# Fitting a minibinder to the edge of a DUF5615 domain

The starting design is an 82-residue minibinder that lays its third strand alongside a strand of its target, a DUF5615 domain-containing protein from Planctomycetota.

Target sequence: MTQAAIQFHLDECIPERVAHGLRRLDRECTTTHEAELRGATDLDHVEYCRKHAKVLVTRDRDFLRIADQGHEHAGIIFWTEKHPPSQLVRDIDALCFQTTLAELRNAVIYV

Starting binder: MREEIEVEVDPDDSLEEIAEKVARSFDADNVEFPDVPDNNRVILAGRIKRRGGTRYIVIIIDRDDNGKIYRVIARLFDEELQ

All structures and outcomes here are computed predictions, untested in the lab.

Binder Ile43 and Ala45 form backbone hydrogen bonds with the target strand carrying Val108 and Tyr110. Binder Pro34, Val36, Pro37, Val42 and Leu44 gather around that tyrosine. Nearby, binder Arg47, Tyr56, Val58, Arg75 and Phe77 meet the target helix that includes Gln87, Asp91 and Gln98. Each variant mutates the parent, meaning the best binder so far.

## The pairing strand and its surroundings

What does E32W/R47L do to the starting design? It ranks worse. In the parent, binder Glu32 and Arg47 form salt bridges with target Lys82 and Asp91, respectively, which neither hydrophobic replacement can make. That is a plausible cause, but the variant cannot be placed reliably on the target.

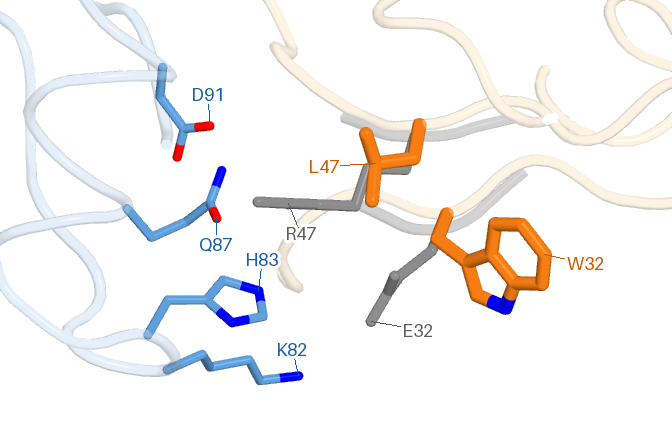
R47L and E32W are shown near target Lys82, His83, Gln87 and Asp91, with old side chains gray, new ones orange and target residues blue. These views use one predicted model apiece and draw its polar contacts as dashes; only those that persist from model to model count as bonds in the text.

How does P37E/A45L fare? Computed binding goes up sharply, and this becomes the parent. Binder Leu45 keeps alanine's backbone bond to target Tyr110 and its contact with Val111, while reaching farther to Asp91 and Leu95. Binder Glu37 trades proline's packing against target Tyr110 for a backbone hydrogen bond to it and a salt bridge with Arg61. Fuller packing and new polar bonds could both contribute.

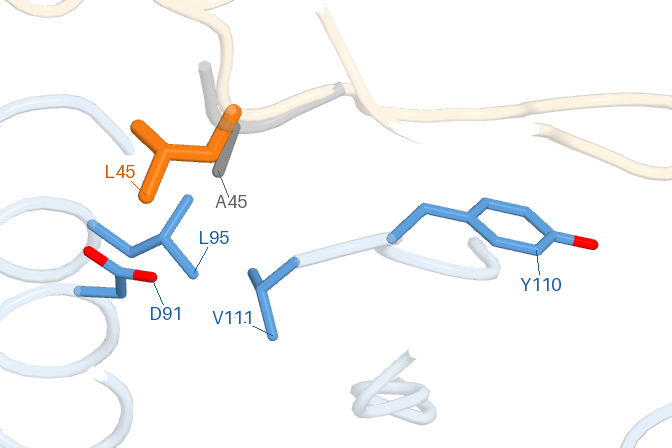
A45L is shown with target Asp91, Leu95, Tyr110 and Val111.

## The loops and the rim

What comes of adding arginines with N39R/I60R? The ranking hardly moves, so the parent stays. Binder Arg39 forms a salt bridge with target Asp68, which asparagine only grazed, and leans on Tyr110, while binder Arg60 finds no lasting partner. Contacts lost at binder Glu37 and Arg41 may offset the gains.

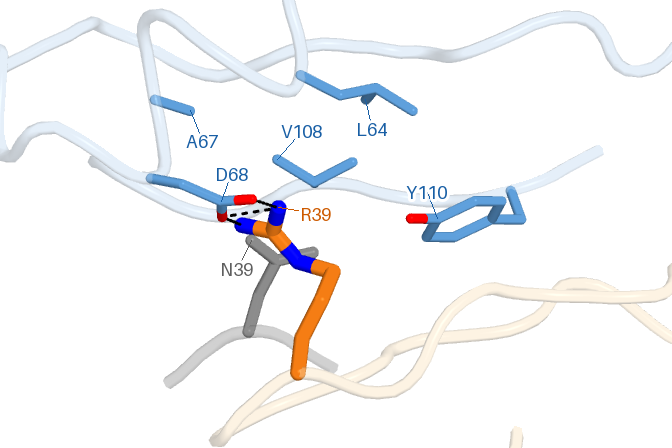
N39R is shown with target Leu64, Ala67, Asp68, Val108 and Tyr110.

Does reversing a charge with R2E matter? Computed binding stays about level, and the mutation is left behind. Binder Arg2 rests against target Gln98, whereas glutamate makes no persistent contact, suggesting that this touch is worth little.

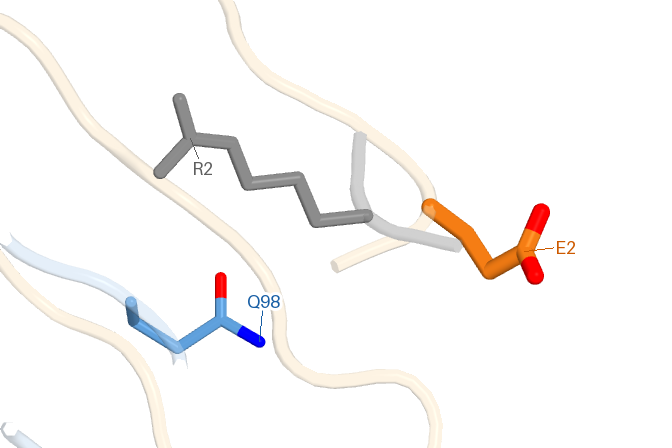
R2E is shown with target Gln98.

What if E37F puts a ring in the loop? The variant ranks alongside the parent, which keeps Glu37. Phenylalanine gives up the salt bridge to target Arg61 but lies against Arg61, Leu64 and Tyr110, with the backbone hydrogen bond intact. Either packing substitutes for the charge pair, or neither adds much.

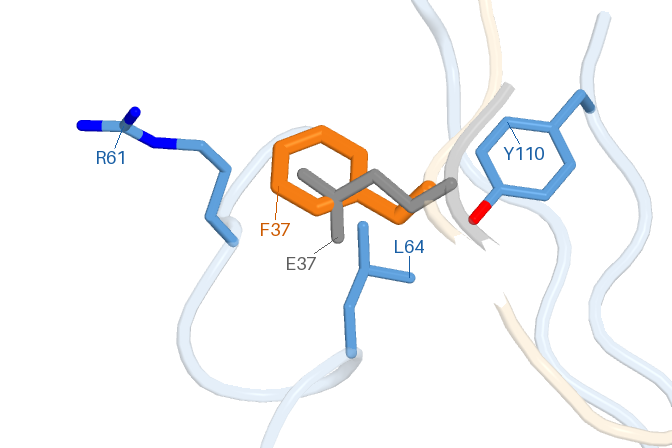
E37F is shown with target Arg61, Leu64 and Tyr110.

How does P34Y/L76M compare? The pair is expected to hurt and is dropped. Binder Pro34 nestles among target Thr80, Tyr110 and Val111, while the bulkier tyrosine meets Lys82 instead. Binder position 76 has no stable contact with the target either way, so losing proline's fit is the likelier cause, though the mutations are not separated.

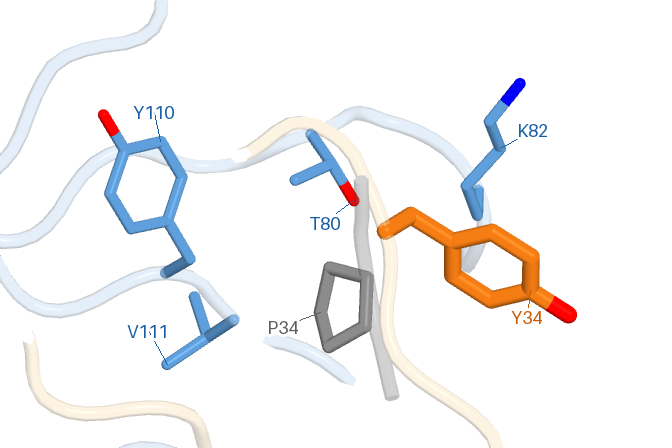
P34Y is shown with target Thr80, Lys82, Tyr110 and Val111.

What happens with D38Y/R75Q? Computed binding is essentially unchanged, and the parent stands. Binder Asp38 only skimmed target Asp68, whereas tyrosine settles against Leu64 and Tyr110. Binder Gln75 loses arginine's salt bridge to target Glu103 and its hydrogen bond to the Gln98 backbone. The binder also shifts, and its Arg2 takes up the pairing with target Glu103, so gains and losses may cancel.

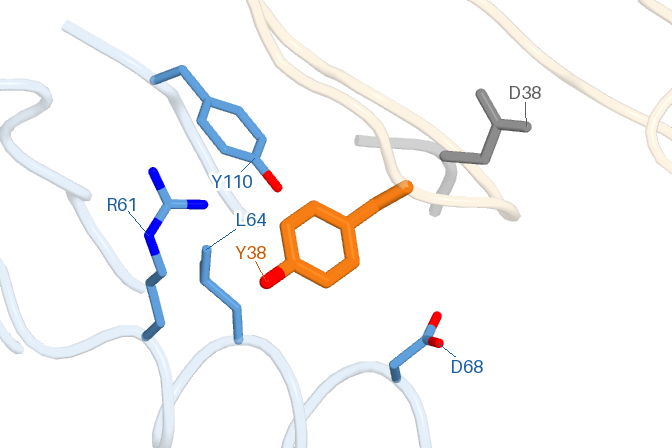
D38Y is shown with target Arg61, Leu64, Asp68 and Tyr110.

Where does D35E/F77V land? It roughly ties with the parent and is not kept. Either acid at binder position 35 only brushes target Thr80 and Tyr110. Binder Val77 still reaches target Gln98, so that contact does not seem to need an aromatic ring.

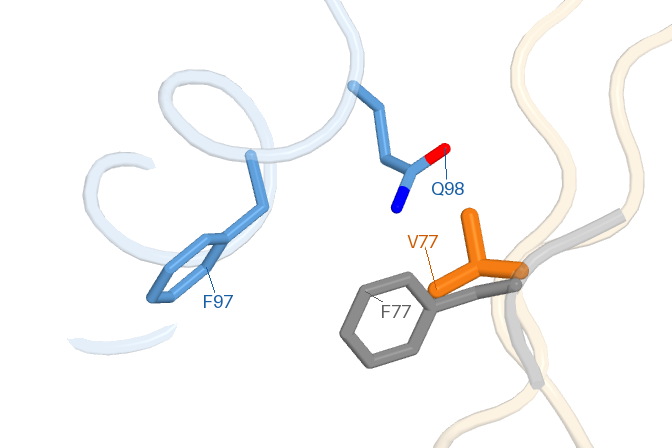
F77V is shown with target Phe97 and Gln98.

And R2Q/P34L? This is expected to be a much weaker binder, and its position on the target is uncertain. In the parent, binder Arg2 touches target Gln98, and binder Pro34 sits against target Thr80, Tyr110 and Val111. Since R2E was tolerated, suspicion falls on losing proline, whose ring both fits compactly and restrains the loop.

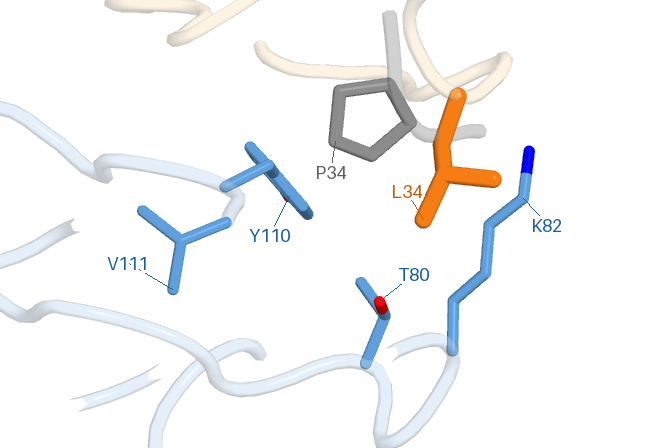
P34L is shown with target Thr80, Lys82, Tyr110 and Val111.

## The sheet and the target's helices

What do the aromatic side chains of L44F/R75Y bring? Computed binding goes down, so neither is kept. Binder Phe44 contacts target Tyr110 as leucine did, but binder Tyr75 loses arginine's bonds to target Gln98 and Glu103. Binder Glu37 and Arg41 also lose hydrogen bonds. Arg75 was replaced without a net penalty in D38Y/R75Q, so its loss may go uncompensated here, or the new rings may fit poorly.

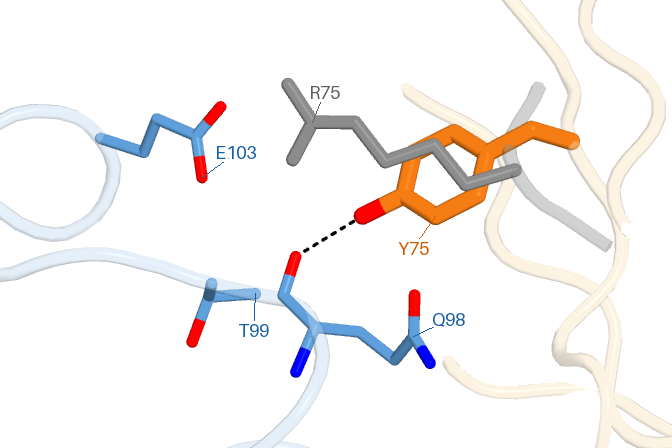
R75Y is shown with target Gln98, Thr99 and Glu103.

What is the effect of R41S/Y56H? The variant ranks better and becomes the parent. Binder Ser41 gives up arginine's contacts with target Glu103, Ala107 and Val108. The smaller binder His56 still hydrogen-bonds to target Asp91 and touches Ala94, but loses tyrosine's bond to Gln87. Elsewhere, binder Asn40 gains a hydrogen bond to target Asp68, and binder Arg47 settles against target Gln87. With so much lost, the contacts do not readily explain the improvement.

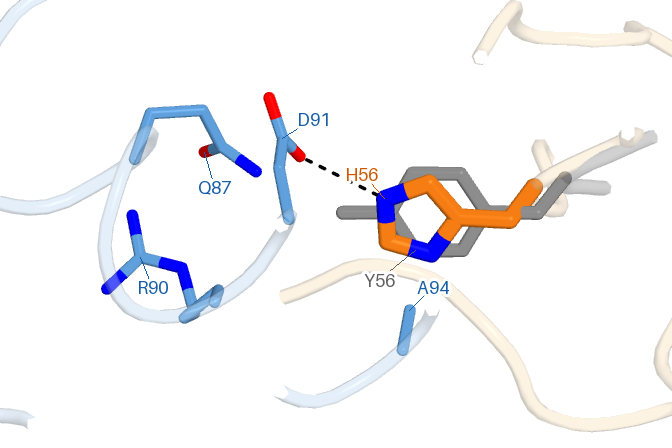
Y56H is shown with target Gln87, Arg90, Asp91 and Ala94.

How does this parent take D38A/R47Y? The result is expected to be a weaker binder and is set aside. Binder Asp38 now touches and hydrogen-bonds to target Tyr110, and alanine does neither. Binder Tyr47 can hydrogen-bond to target Gln87 and Asp91, but lacks the charge for arginine's salt bridge. Either loss could account for the decline.

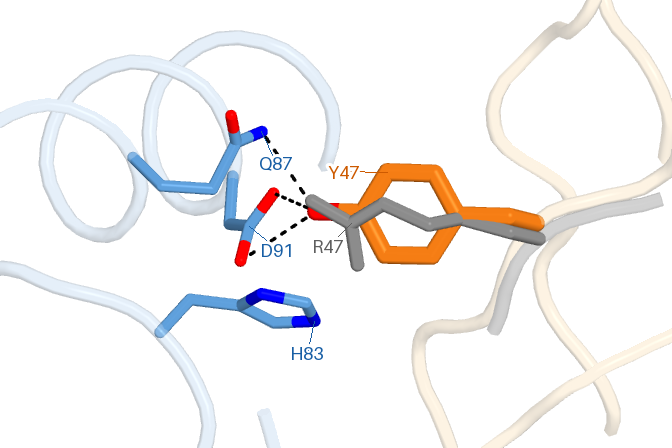
R47Y is shown with target His83, Gln87 and Asp91.

## The loop and strand around target Tyr110

What does another proline, from D35P, do to the loop? Computed binding falls steeply. Binder Pro35 meets target Thr80, which aspartate scarcely reached, but binder Asp38 loses its packing against target Tyr110 and ends up near the like-charged Asp68. Binder Val58 and Phe77 also lose helix contacts. Proline's restricted backbone probably reshapes the loop, with effects across the interface.

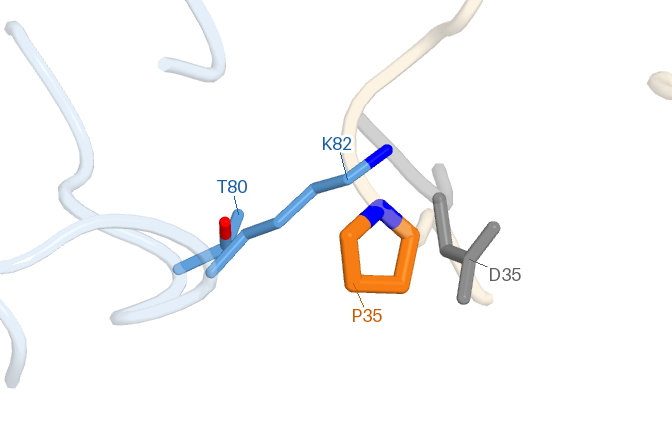
D35P is shown with target Thr80 and Lys82.

What about the glycines of P34G/L45G? The variant ranks far worse, and no dependable bound arrangement emerges. The mutations remove the proline ring beside target Thr80 and Tyr110 and the leucine beside Leu95 and Val111. Lost packing and a looser backbone are plausible causes, though the blame cannot be divided between the positions.

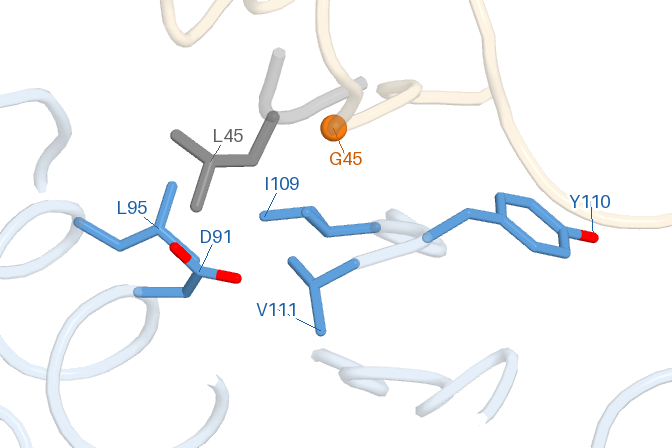
L45G is shown with target Asp91, Leu95, Ile109, Tyr110 and Val111.

How do the polar replacements V42T/V58D perform? They are expected to hurt badly, and the modelled complex is too uncertain to read. In the parent, binder Val42 lies against target Tyr110 and binder Val58 against target Gln98. Burying a hydroxyl or a charge could be costly, and aspartate is also a poor strand former.

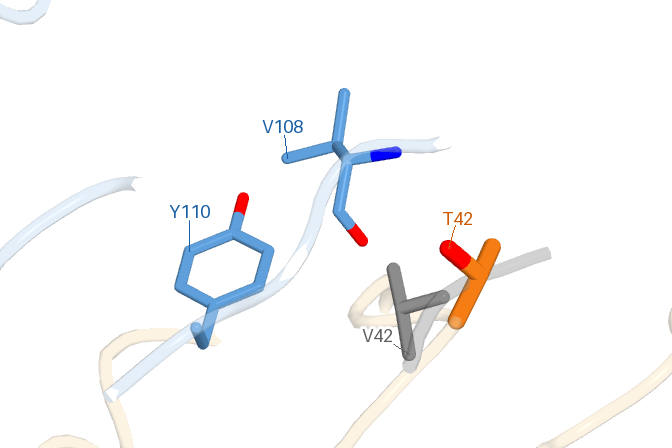
V42T is shown with target Val108 and Tyr110, with the variant laid onto the parent's pose.

What follows from shortening a side chain with L45V? Computed binding goes up, making this the parent. Binder Val45 keeps leucine's contacts with target Asp91, Leu95 and Val111, plus the backbone bond to Tyr110. Binder His56 now rests against target Arg90 and Asp91, and binder Arg47 moves its hydrogen bond from target His83 to Gln87. Valine favors strands, and may fill the space while letting its neighbors settle closer.

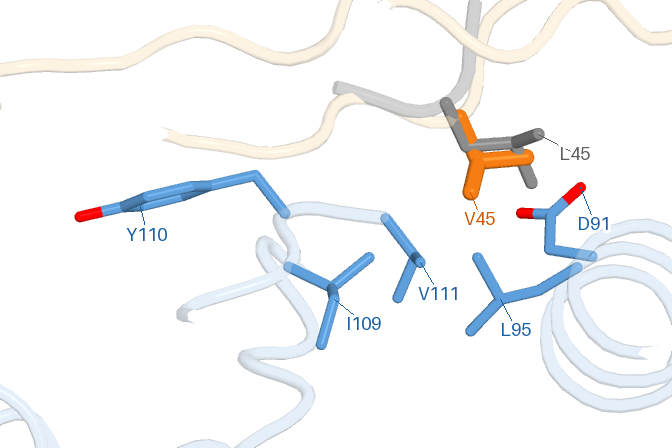
L45V is shown with target Asp91, Leu95, Ile109, Tyr110 and Val111.

## Behind the contact surface

Does V7I make a difference? It ranks about the same, so the parent is retained. Neither valine nor isoleucine at binder position 7 holds a contact with the target. A hydrogen bond appears between the backbone of binder Phe33 and target Lys82, without a clear benefit.

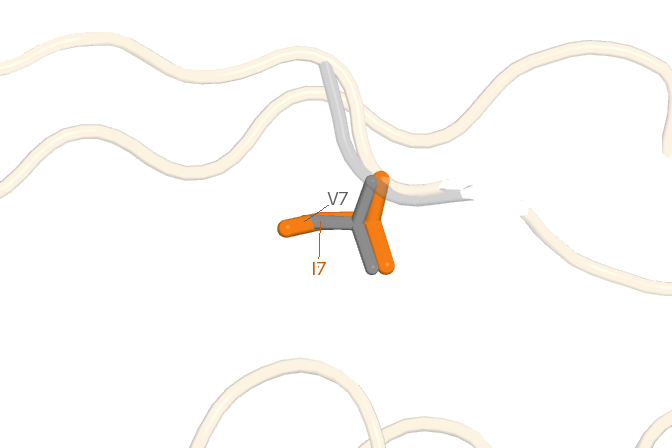
V7I is shown with no target residue close enough to draw.

## What this target wants from a binder

The best design carries P37E/R41S/A45V/Y56H. It ranks far better than the start, and its interface is predicted with confidence.

Final binder: MREEIEVEVDPDDSLEEIAEKVARSFDADNVEFPDVEDNNSVILVGRIKRRGGTRHIVIIIDRDDNGKIYRVIARLFDEELQ

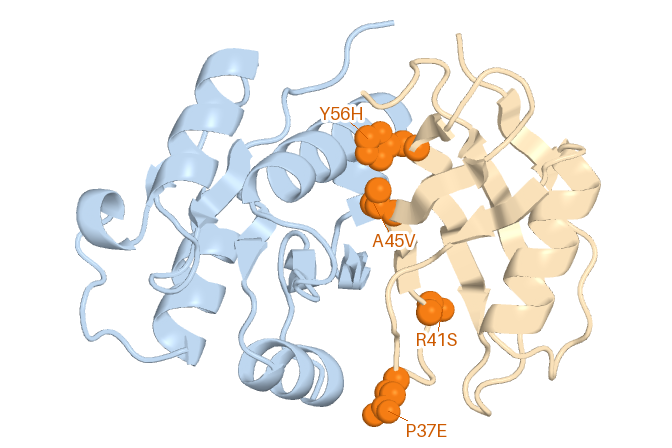
The whole final complex is shown with the target pale blue, the binder pale orange and side chains that differ from the start as orange spheres.

The predictions favor a binder strand that pairs with target Val108 and Tyr110 through the backbones of binder positions 43 and 45. Position 45 suits a medium-sized hydrophobic side chain, with valine ahead of leucine. Around target Tyr110, the preferred binder keeps Pro34, nonpolar Val36, Val42 and Leu44, and a hydrogen bond from Asp38.

Along the helix, the predictions favor binder Arg47 for its positive charge and binder His56 for its hydrogen bond, both facing target Asp91, although histidine was only tried together with Ser41. Nonpolar binder residues at 58 and 77 cover target Gln98, and binder Arg75 pairs with target Glu103. Binder positions 2, 37 and 77 appear to allow some variety, and extra contacts at the rim bring no clear gain.

The predictions argue most directly against proline at binder position 35. Every variant replacing binder Pro34 or Arg47 also ranks lower, as do those with glycine at 45 or polar residues at 42 and 58, though these warnings all come from paired mutations.